Designing a minibinder for an SCP2 domain from Bradyrhizobium

A tryptophan, flanked by valines and threonines on a short helix, marks the binding site on this SCP2 domain-containing protein from Bradyrhizobium. A 92-residue minibinder lays two helices against it. All structures and changes in binding described here are a computer model's predictions, not experimental observations.

Target sequence: MIFDHNIDGVEPQDGKRSVAKGWPELMRGIDAAAFVAEVNADPEFRLAARYWNAKVGLNFPPDNLVLAFENGALIEAGPGDTATADIRLTAPEGSWLEFLKPVPLPFHHGMLPAIVRQGFALDGDVVLWTTYYGALSRVFAIMKTLVNGQG

Starting binder: MRRRRRRRYDEKAIEILERILEQIEEKLEDDEIDEEQFYRIIAQLMKMVYDLFYEDDGGKYDEDEVRRILRTVVREFVRMFRRYRRRRRRRR

The two are predicted to dock like this:
């Protein structure tokens, strides 16, 4: 059986909601450029992310998302090579869906609780992750808002 | 039943936080971060600890678990800070 690990973001042929090309399924209904703009417009993110240069990989096999930050701004978000990211956060897709709910099950309310209790795995530069924990947390808060807005 | 699971929660949290603190110490010893960066990182670490017991049932960790986690982080911070200060005093 051939399992398609790459989601190209191609519109479904018929009867299904469109997803952005190359955009992960768990982000369906969200435009990548709008997400980037929303993050960069957020005053809390702008403050917390000052001076941040990093590539963050989010793995939810078979899919992934790479977030690229340059000088305190999110400059790119889309599928990519998470192996070269500075920080990688990995969990099953179902756990990511729970993490992004408005009121998630216990210990899905933040990164550290999810890593401690809910099987999220953190790899990479843990000092860099700690330094910008607040910034990345804000990115997830915005992501959560967008995913749970009516698409 | 919850009492047995409670012990595993604070043990995992402490293990992760100690690993983070060890990596911070290594960078400080290697001069990869300076004193200002060190304080900023510790402030974020406190936000992370707050995140552990803030949400949802507010008290996922009971008071004794929270106290143990906080005590561990504070103790390691003081140890690292004292070591850093002694190294700075010896530098000429």
């Amino acid at each position: 059986m051939i399992f398609d690990h790459n989601i190209d973001g191609v519109e479904p042929q018929d009867g299904k909601r469109s997803v952005a090309k190359g955009w992960p399924e768990l982000m369906r209904g969200i435009d990548a450029a709008a997400f980037v703009a929303e993050v960069n417009a957020d005053p809390e993110f702008r403050l917390a992310a000052r001076y941040w240069n990093a590539k963050v990989g989010l793995n939810f096999p078979p899919d992934n998302l790479v977030l690229a930050f340059e000088n305190g701004a999110l400059i790119e978000a889309g599928p990519g090579d998470t192996a070269t990211a500075d920080i990688r956060l990995t969990a099953p897709e179902g756990s990511w869906l729970e993490f992004l709910k408005p009121v998630p099950l216990p210990f899905h309310h933040g990164m550290l609780p999810a890593i401690v209790r809910q099987g999220f795995a953190l790899d990479g530069d843990v000092v860099l992750w700690t330094t910008y924990y607040g910034a990345l947390s804000r990115v997830f808060a915005i992501m959560k808002t967008l995913v749970n807005g009516q698409g | 039943m919850r009492r047995r699971r409670r012990r595993r929660y604070d043990e995992k949290a402490i293990e992760i936080l100690e690993r983070i603190l060890e990596q911070i110490e290594e960078k400080l010893e290697d001069d990869e971060i300076d004193e200002e960066q060190f304080y900023r990182i510790i402030a974020q670490l406190m936000k992370m600890v707050y995140d552990l017991f803030y949400e949802d049932d507010g008290g996922k960790y009971d008071e004794d678990e929270v106290r143990r986690i906080l005590r561990t982080v504070v103790r390691e911070f003081v140890r690292m800070f004292r070591r850093y200060r002694r190294r700075r005093r010896r530098r000429r």

Residues numbered above 100 belong to the target, and the rest belong to the binder unless marked otherwise. Each variant is compared with the parent sequence, the best design up to that point.

1. Leu52Phe and Glu55Asp alter the binder's second helix, where Leu52 rests on Leu112 and Pro113, and Glu55 on His109. The variant is predicted to destabilize the complex. Phe52 reaches Phe107 and Val116 as well, and Asp55 keeps His109, but Gln44 and Asp51 each lose a hydrogen bond. The larger ring may disturb the seating of the helix.

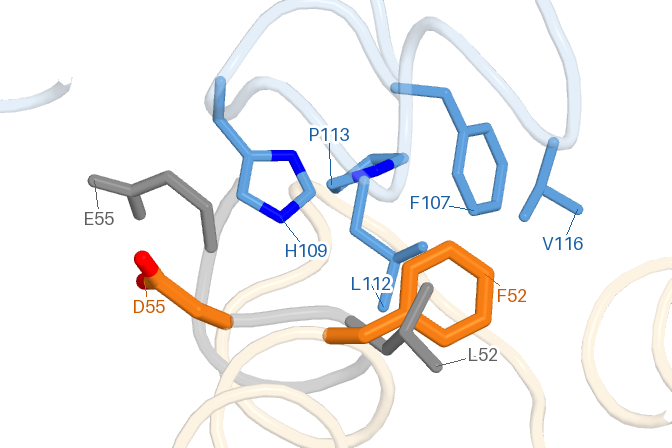
Leu52Phe and Glu55Asp near target Phe107, His109, Leu112 and Pro113, with old side chains gray, new ones orange and target residues blue. These views use one predicted model apiece and draw its polar contacts as dashes; only those that persist from model to model count as bonds in the text.

2. Lys47Met replaces a second-helix lysine that grazes Gly134, while Leu52Val shortens the side chain lying on Leu112 and Pro113. Destabilization is predicted. Met47 has no lasting contact, Val52 keeps both partners, and Ile41 and Gln44 slip off Thr131. Valine, shorter and less suited to a helix, may fill the space less well.

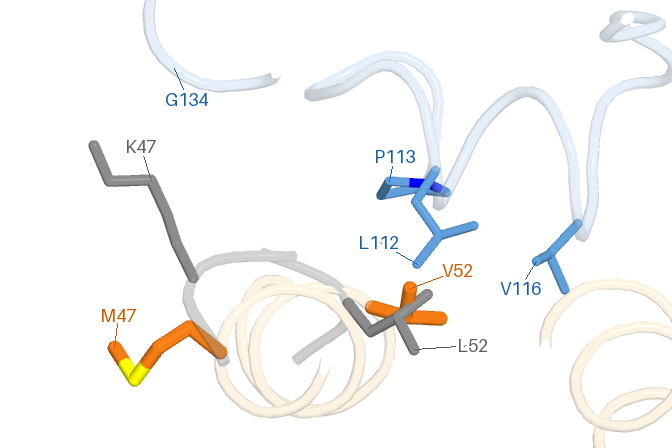
Leu52Val and Lys47Met beside target Leu112, Pro113, Val116 and Gly134.

3. Leu17Gln, in the first helix, and Arg40His, in the second, change residues that only brush the target, Leu17 at Leu112 and Arg40 at Thr131 and Tyr132. Predicted stability is essentially unchanged, and the parent sequence stays. Gln17 has no steady partner and His40 skims Thr131, suggesting that neither position contributes much in this pose.

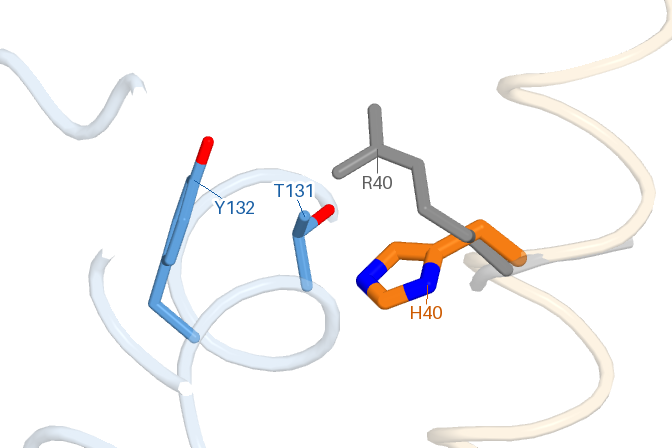
Arg40His next to target Thr131 and Tyr132.

4. Met48Ile and Leu52Ile lie one helical turn apart. Met48 contacts Leu112, Trp129, Thr130 and Tyr133, and Leu52 shares Leu112 and touches Pro113. Together the edits are predicted to destabilize the complex. Ile48 loses Trp129 and Ile52 loses Pro113. Isoleucine branches close to the backbone, so it probably lacks the reach this hydrophobic patch requires.

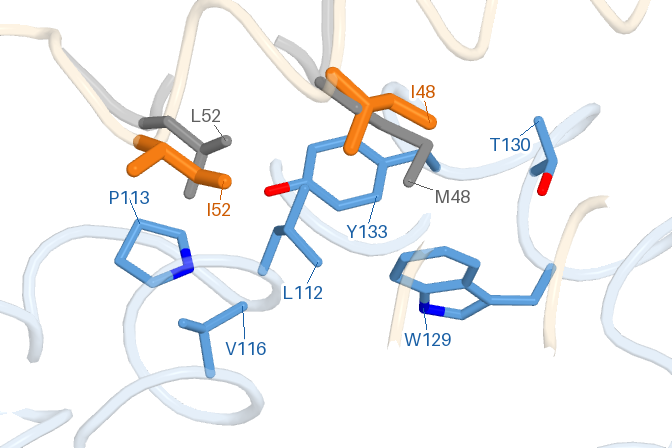
Met48Ile and Leu52Ile facing target Leu112, Pro113, Trp129, Thr130 and Tyr133.

5. Asp34Asn, in the loop before the second helix, and Asp57Thr, farther along in that helix, remove two negative charges with no steady target contact. This pair is predicted to stabilize the complex and becomes the parent sequence. Thr57 now lies against Pro106, while Asn34 remains free. The new packing or the reduced charge could be responsible, and the two edits cannot be separated.

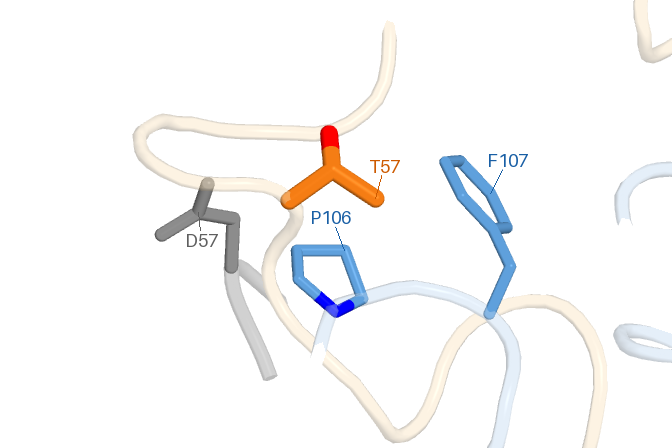
Asp57Thr near target Pro106 and Phe107, with the old binder laid onto the new pose.

6. Arg8Tyr changes a loop residue that grazes Arg117, and Lys12Ala trims a first-helix side chain resting on Val116. The model predicts a strongly destabilized complex. Tyr8 still grazes Arg117, but Ala12 scarcely reaches Val116, and Tyr9 and Ala13 lose that valine too. Lysine's long hydrocarbon stem may supply packing that alanine cannot.

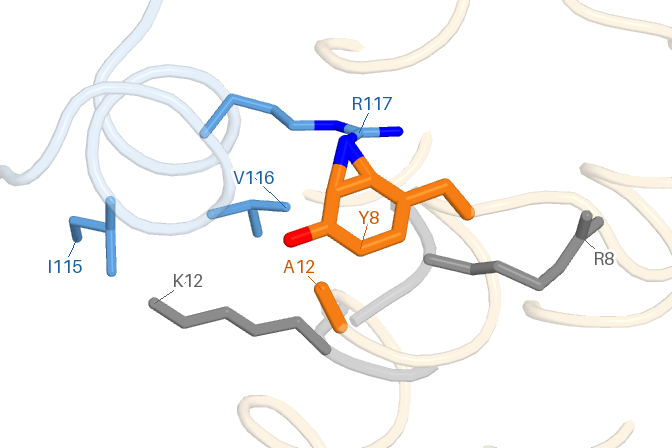
Lys12Ala and Arg8Tyr beside target Ile115, Val116 and Arg117.

7. Lys27Arg edits the first helix where it touches Val127, and Glu55Tyr replaces the glutamate against His109. The complex is predicted to be about as stable as before, so neither edit is kept. Arg27 retains Val127 and forms a salt bridge with Asp125, whereas Tyr55 leaves the target. Gains and losses may cancel, or both may be minor.

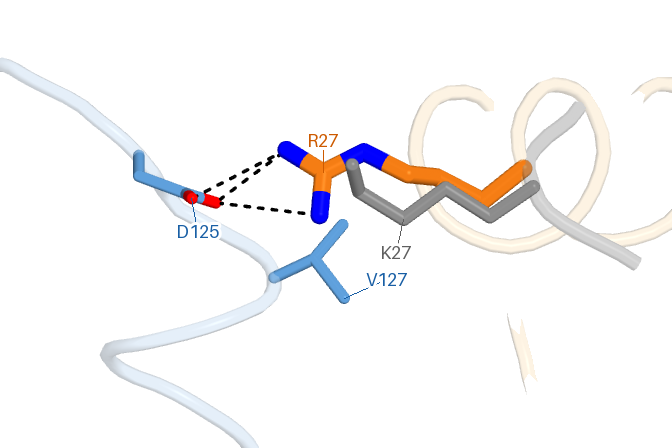
Lys27Arg with target Asp125 and Val127.

8. Lys27Met removes the charge beside Val127, and Leu52Asp introduces one where leucine meets Leu112 and Pro113. A large destabilization is predicted. The binder cannot be placed reliably, so its new contacts are unknown. Burying a carboxylate against hydrophobic residues is costly and is the likelier cause, though Met27 may contribute.

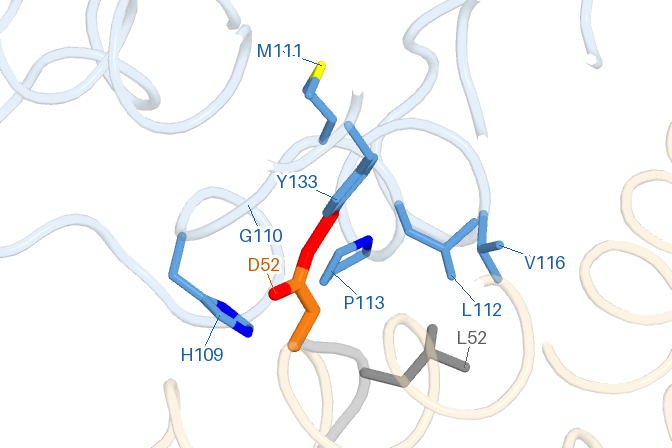
Leu52Asp among target residues including Leu112, Pro113, Val116 and Tyr133.

9. Arg8Lys and Glu55His exchange the residues lightly touching Arg117 and resting on His109, respectively. They are predicted to destabilize the complex. Lys8 has no steady contact, His55 only skims His109, and Tyr9 loses Phe107 and Val116. Since variant 7 gives up the contact at position 55 without a net penalty, loosening around Tyr9 may matter more.

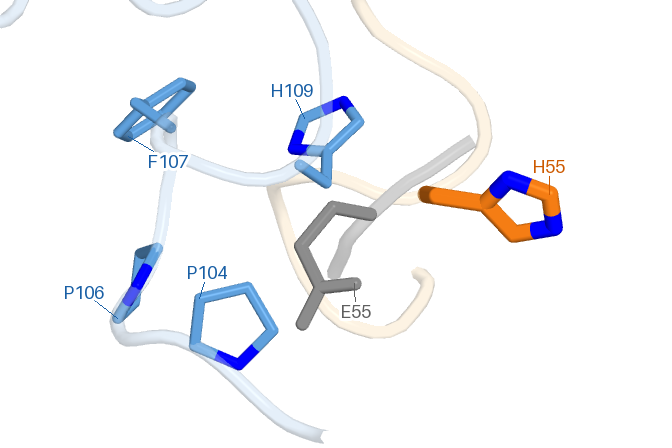
Glu55His near target Pro104, Pro106, Phe107 and His109.

10. Ile16Tyr enlarges a first-helix residue seated on Leu112 and Val116, and Glu55Ala cuts back the contact with His109. The prediction is a less stable complex. Tyr16 turns to Ile115, Leu122 and Trp129, and Ala55 meets Phe107. The ring may be too large for isoleucine's place, and its new partners need not be better ones.

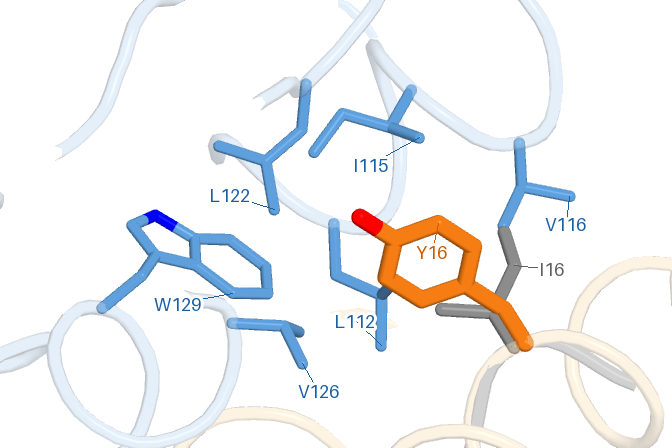
Ile16Tyr amid target Leu112, Ile115, Val116, Leu122 and Trp129.

11. Ile20Met and Ile41Ala act on different helices, with Ile20 touching Val126, Trp129 and Thr130, and Ile41 touching Thr130 and Thr131. This variant is predicted to destabilize the complex. Met20 loses Thr130, as does the unedited Leu45, and Ala41 hardly reaches either threonine. The isoleucines probably fit around the methyl group of Thr130 more snugly.

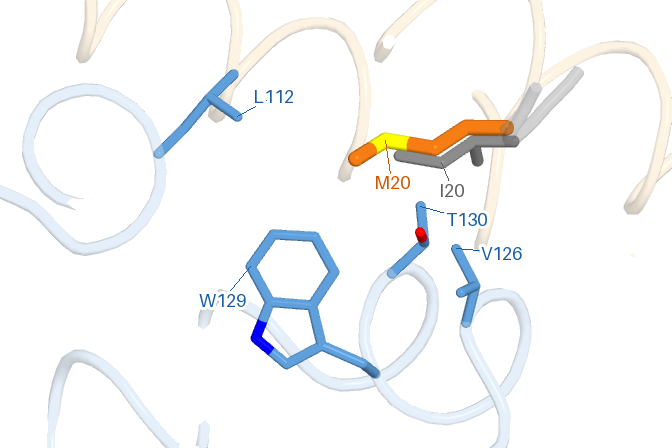
Ile20Met against target Leu112, Val126, Trp129 and Thr130.

12. Asp51Arg reverses the charge of a second-helix residue that touches Pro113 and hydrogen-bonds to Tyr133 and, through backbone, His109. Tyr61Val shrinks a loop residue on Phe107. Predicted stability falls. Val61 keeps Phe107, but Arg51 holds none of the aspartate's contacts, likely because its long, positive side chain cannot accept hydrogen bonds as a carboxylate does.

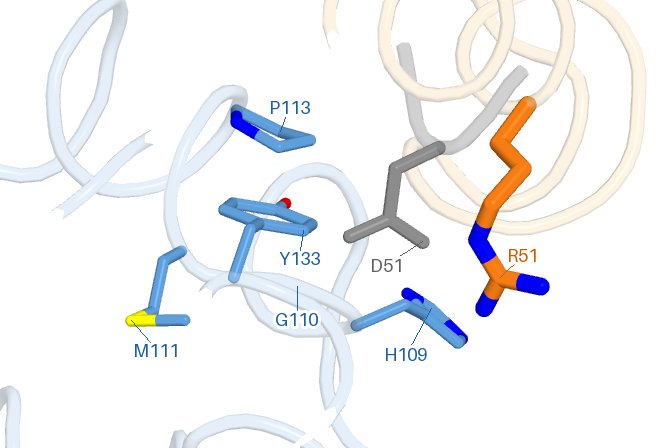
Asp51Arg near target His109, Pro113 and Tyr133.

13. Lys12Ile replaces the lysine on Val116, and Ile20Asn puts a polar group where isoleucine meets Val126, Trp129 and Thr130. The edits are predicted to destabilize the complex severely. Ile12 only brushes Ile115 and Val116. Asn20 keeps Val126 and hydrogen-bonds to Thr130 but loses Trp129, and that bond probably does not repay the lost hydrophobic packing.

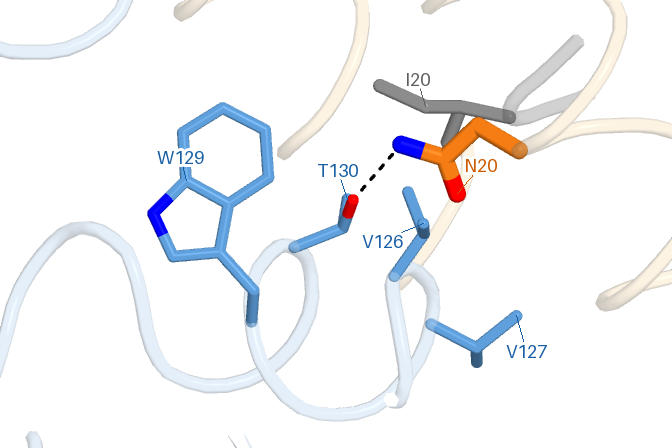
Ile20Asn beside target Val126, Val127, Trp129 and Thr130.

14. Arg40Glu reverses a charge that grazes the target's Arg50 and Tyr51, while Ile41Trp adds bulk against Thr130 and Thr131. Marked destabilization is predicted. Glu40 finds no steady partner. Trp41 keeps both threonines and adds Val127, but Gln44 loses Thr131. The indole ring may crowd the site, and the charge reversal may add to the cost.

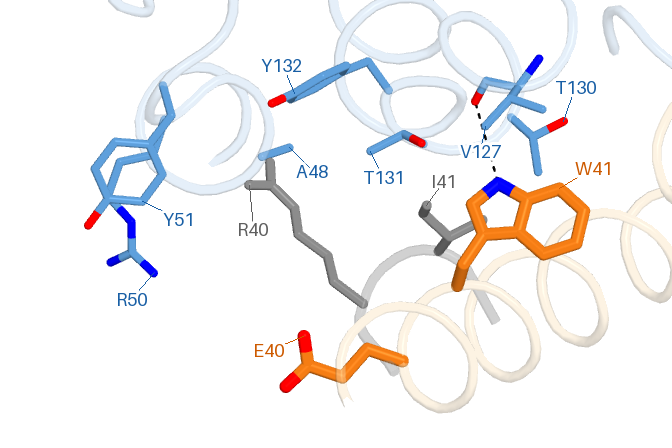
Ile41Trp and Arg40Glu facing target Arg50, Tyr51, Val127, Thr130 and Thr131.

15. Ile41Val and Leu52Ile are conservative edits at the contacts with Thr130 and Thr131, and with Leu112 and Pro113. The complex is predicted to be greatly destabilized. Val41 trades Thr131 for Val127, and Ile52 trades Pro113 for Val116. These swaps hardly explain so large a change, though they suggest that shape matters as well as hydrophobicity.

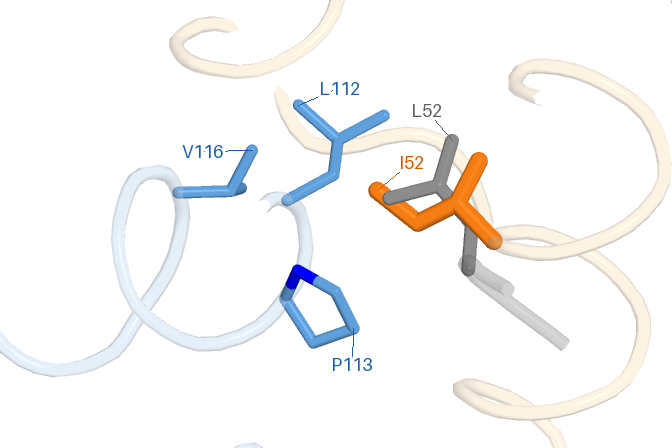
Leu52Ile with target Leu112, Pro113 and Val116.

16. Gln44Asn shortens a second-helix residue that touches Thr130 and Thr131 and hydrogen-bonds to the Gly134 backbone. Met48Phe places a ring where methionine meets Leu112, Trp129, Thr130 and Tyr133. The variant is predicted to stabilize the complex and becomes the parent sequence. The binder shifts, with Asn44 bonding to the backbones of both threonines and Phe48 keeping all of methionine's partners. Arg19 and Gln23 gain hydrogen bonds to the backbones of Leu122 and Val126, while Tyr9 leaves Phe107. Aromatic packing and a well-placed amide may both help, but neither is tested alone.

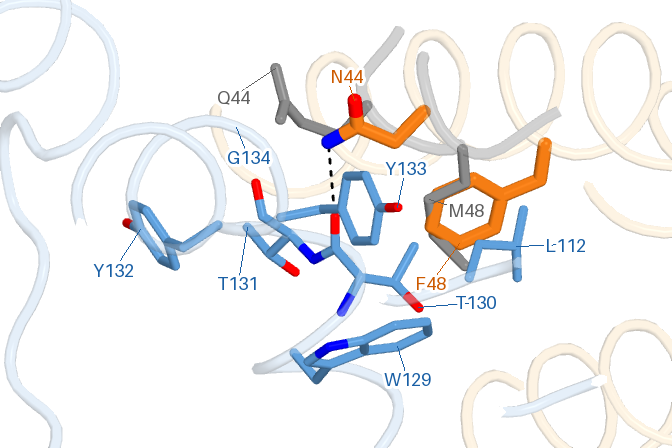
Met48Phe and Gln44Asn against target Leu112, Trp129, Thr130, Thr131, Tyr133 and Gly134.

17. Arg40Asn and Asp56Arg edit opposite ends of the second helix. In the current pose, Arg40 lies on Thr131 and Tyr132 and bonds to the backbones of the target's Ala48 and Arg50, while Asp56 hydrogen-bonds to His109. The pair is predicted to destabilize the complex. The binder moves, Asn40 keeps only Thr131, and Arg56 merely skims the loop around His109. Losing hydrogen bonds at both ends probably loosens the helix.

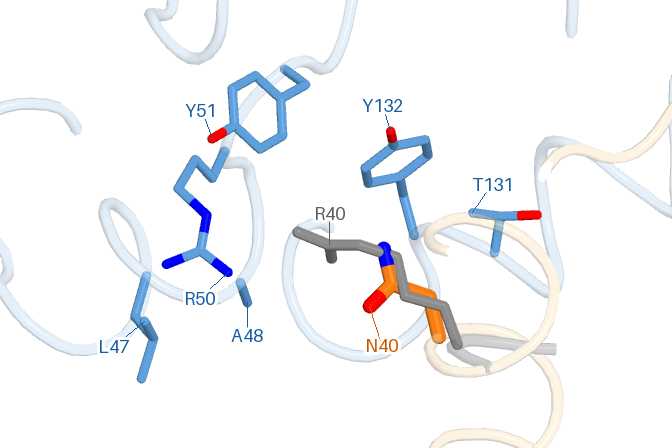
Arg40Asn near target Ala48, Arg50, Thr131 and Tyr132.

18. Asp51Glu lengthens a residue that now only grazes Leu112, and Asp56Arg again replaces the hydrogen-bond partner of His109. The model predicts a much less stable complex. Glu51 gains Pro113 and hydrogen bonds with His109 and Tyr133, but Arg56 loses its bond, Leu52 leaves Val116, and Arg19 and Gln23 lose contacts with Val126. Asp56Arg appears in variant 17 too, making it a suspect, although the contacts do not explain the size of the loss.

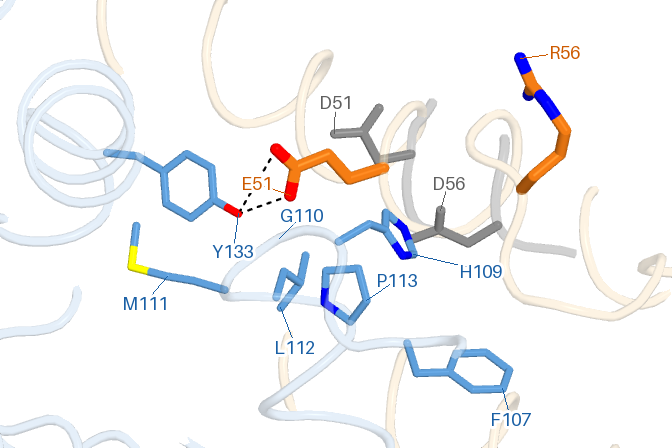
Asp51Glu and Asp56Arg beside target His109, Leu112, Pro113 and Tyr133.

The best design is variant 16, carrying Asp34Asn, Gln44Asn, Met48Phe and Asp57Thr. Its interface is modelled with confidence, and it is predicted to form a much more stable complex than the starting binder.

Final binder: MRRRRRRRYDEKAIEILERILEQIEEKLEDDEINEEQFYRIIANLMKFVYDLFYEDTGGKYDEDEVRRILRTVVREFVRMFRRYRRRRRRRR

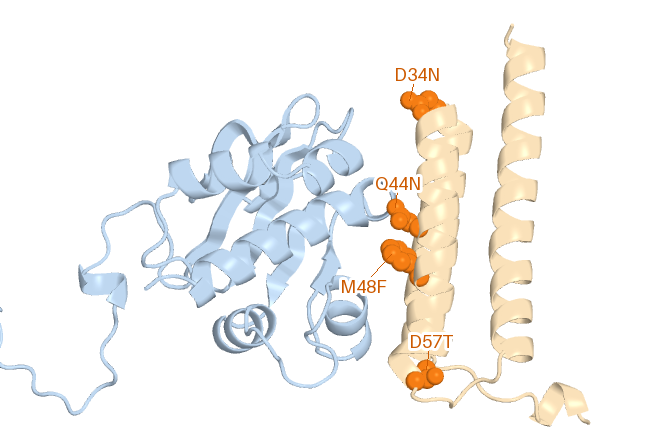
The final complex, with the target pale blue, the binder pale orange and side chains that differ from the start as orange spheres.

Because edits come in pairs, preferences at single positions remain inferences. The predictions favor a closely fitted hydrophobic center, with phenylalanine at binder position 48 against Leu112, Trp129, Thr130 and Tyr133, and leucine at 52 against Leu112 and Val116. Isoleucines at 16, 20 and 41 and the long stem of Lys12 cover the neighboring valines and Thr131.

Around that center, the predictions favor polar side chains that reach the target's backbone, namely Arg19, Gln23, Arg40 and Asn44. In the final model, Asp56 also bonds to His109, and Asp10 and Lys27 form salt bridges with Arg117 and Asp125. Neutral residues at 34 and 57 are favored as a pair.

The predictions argue against polar or charged groups at 20 and 52, against shrinking or enlarging Ile41, against isoleucine at 12, 48 or 52, and against arginine at 51 or 56. Extra contacts alone are a poor guide here, and the favored side chains are those that fit without displacing their neighbors.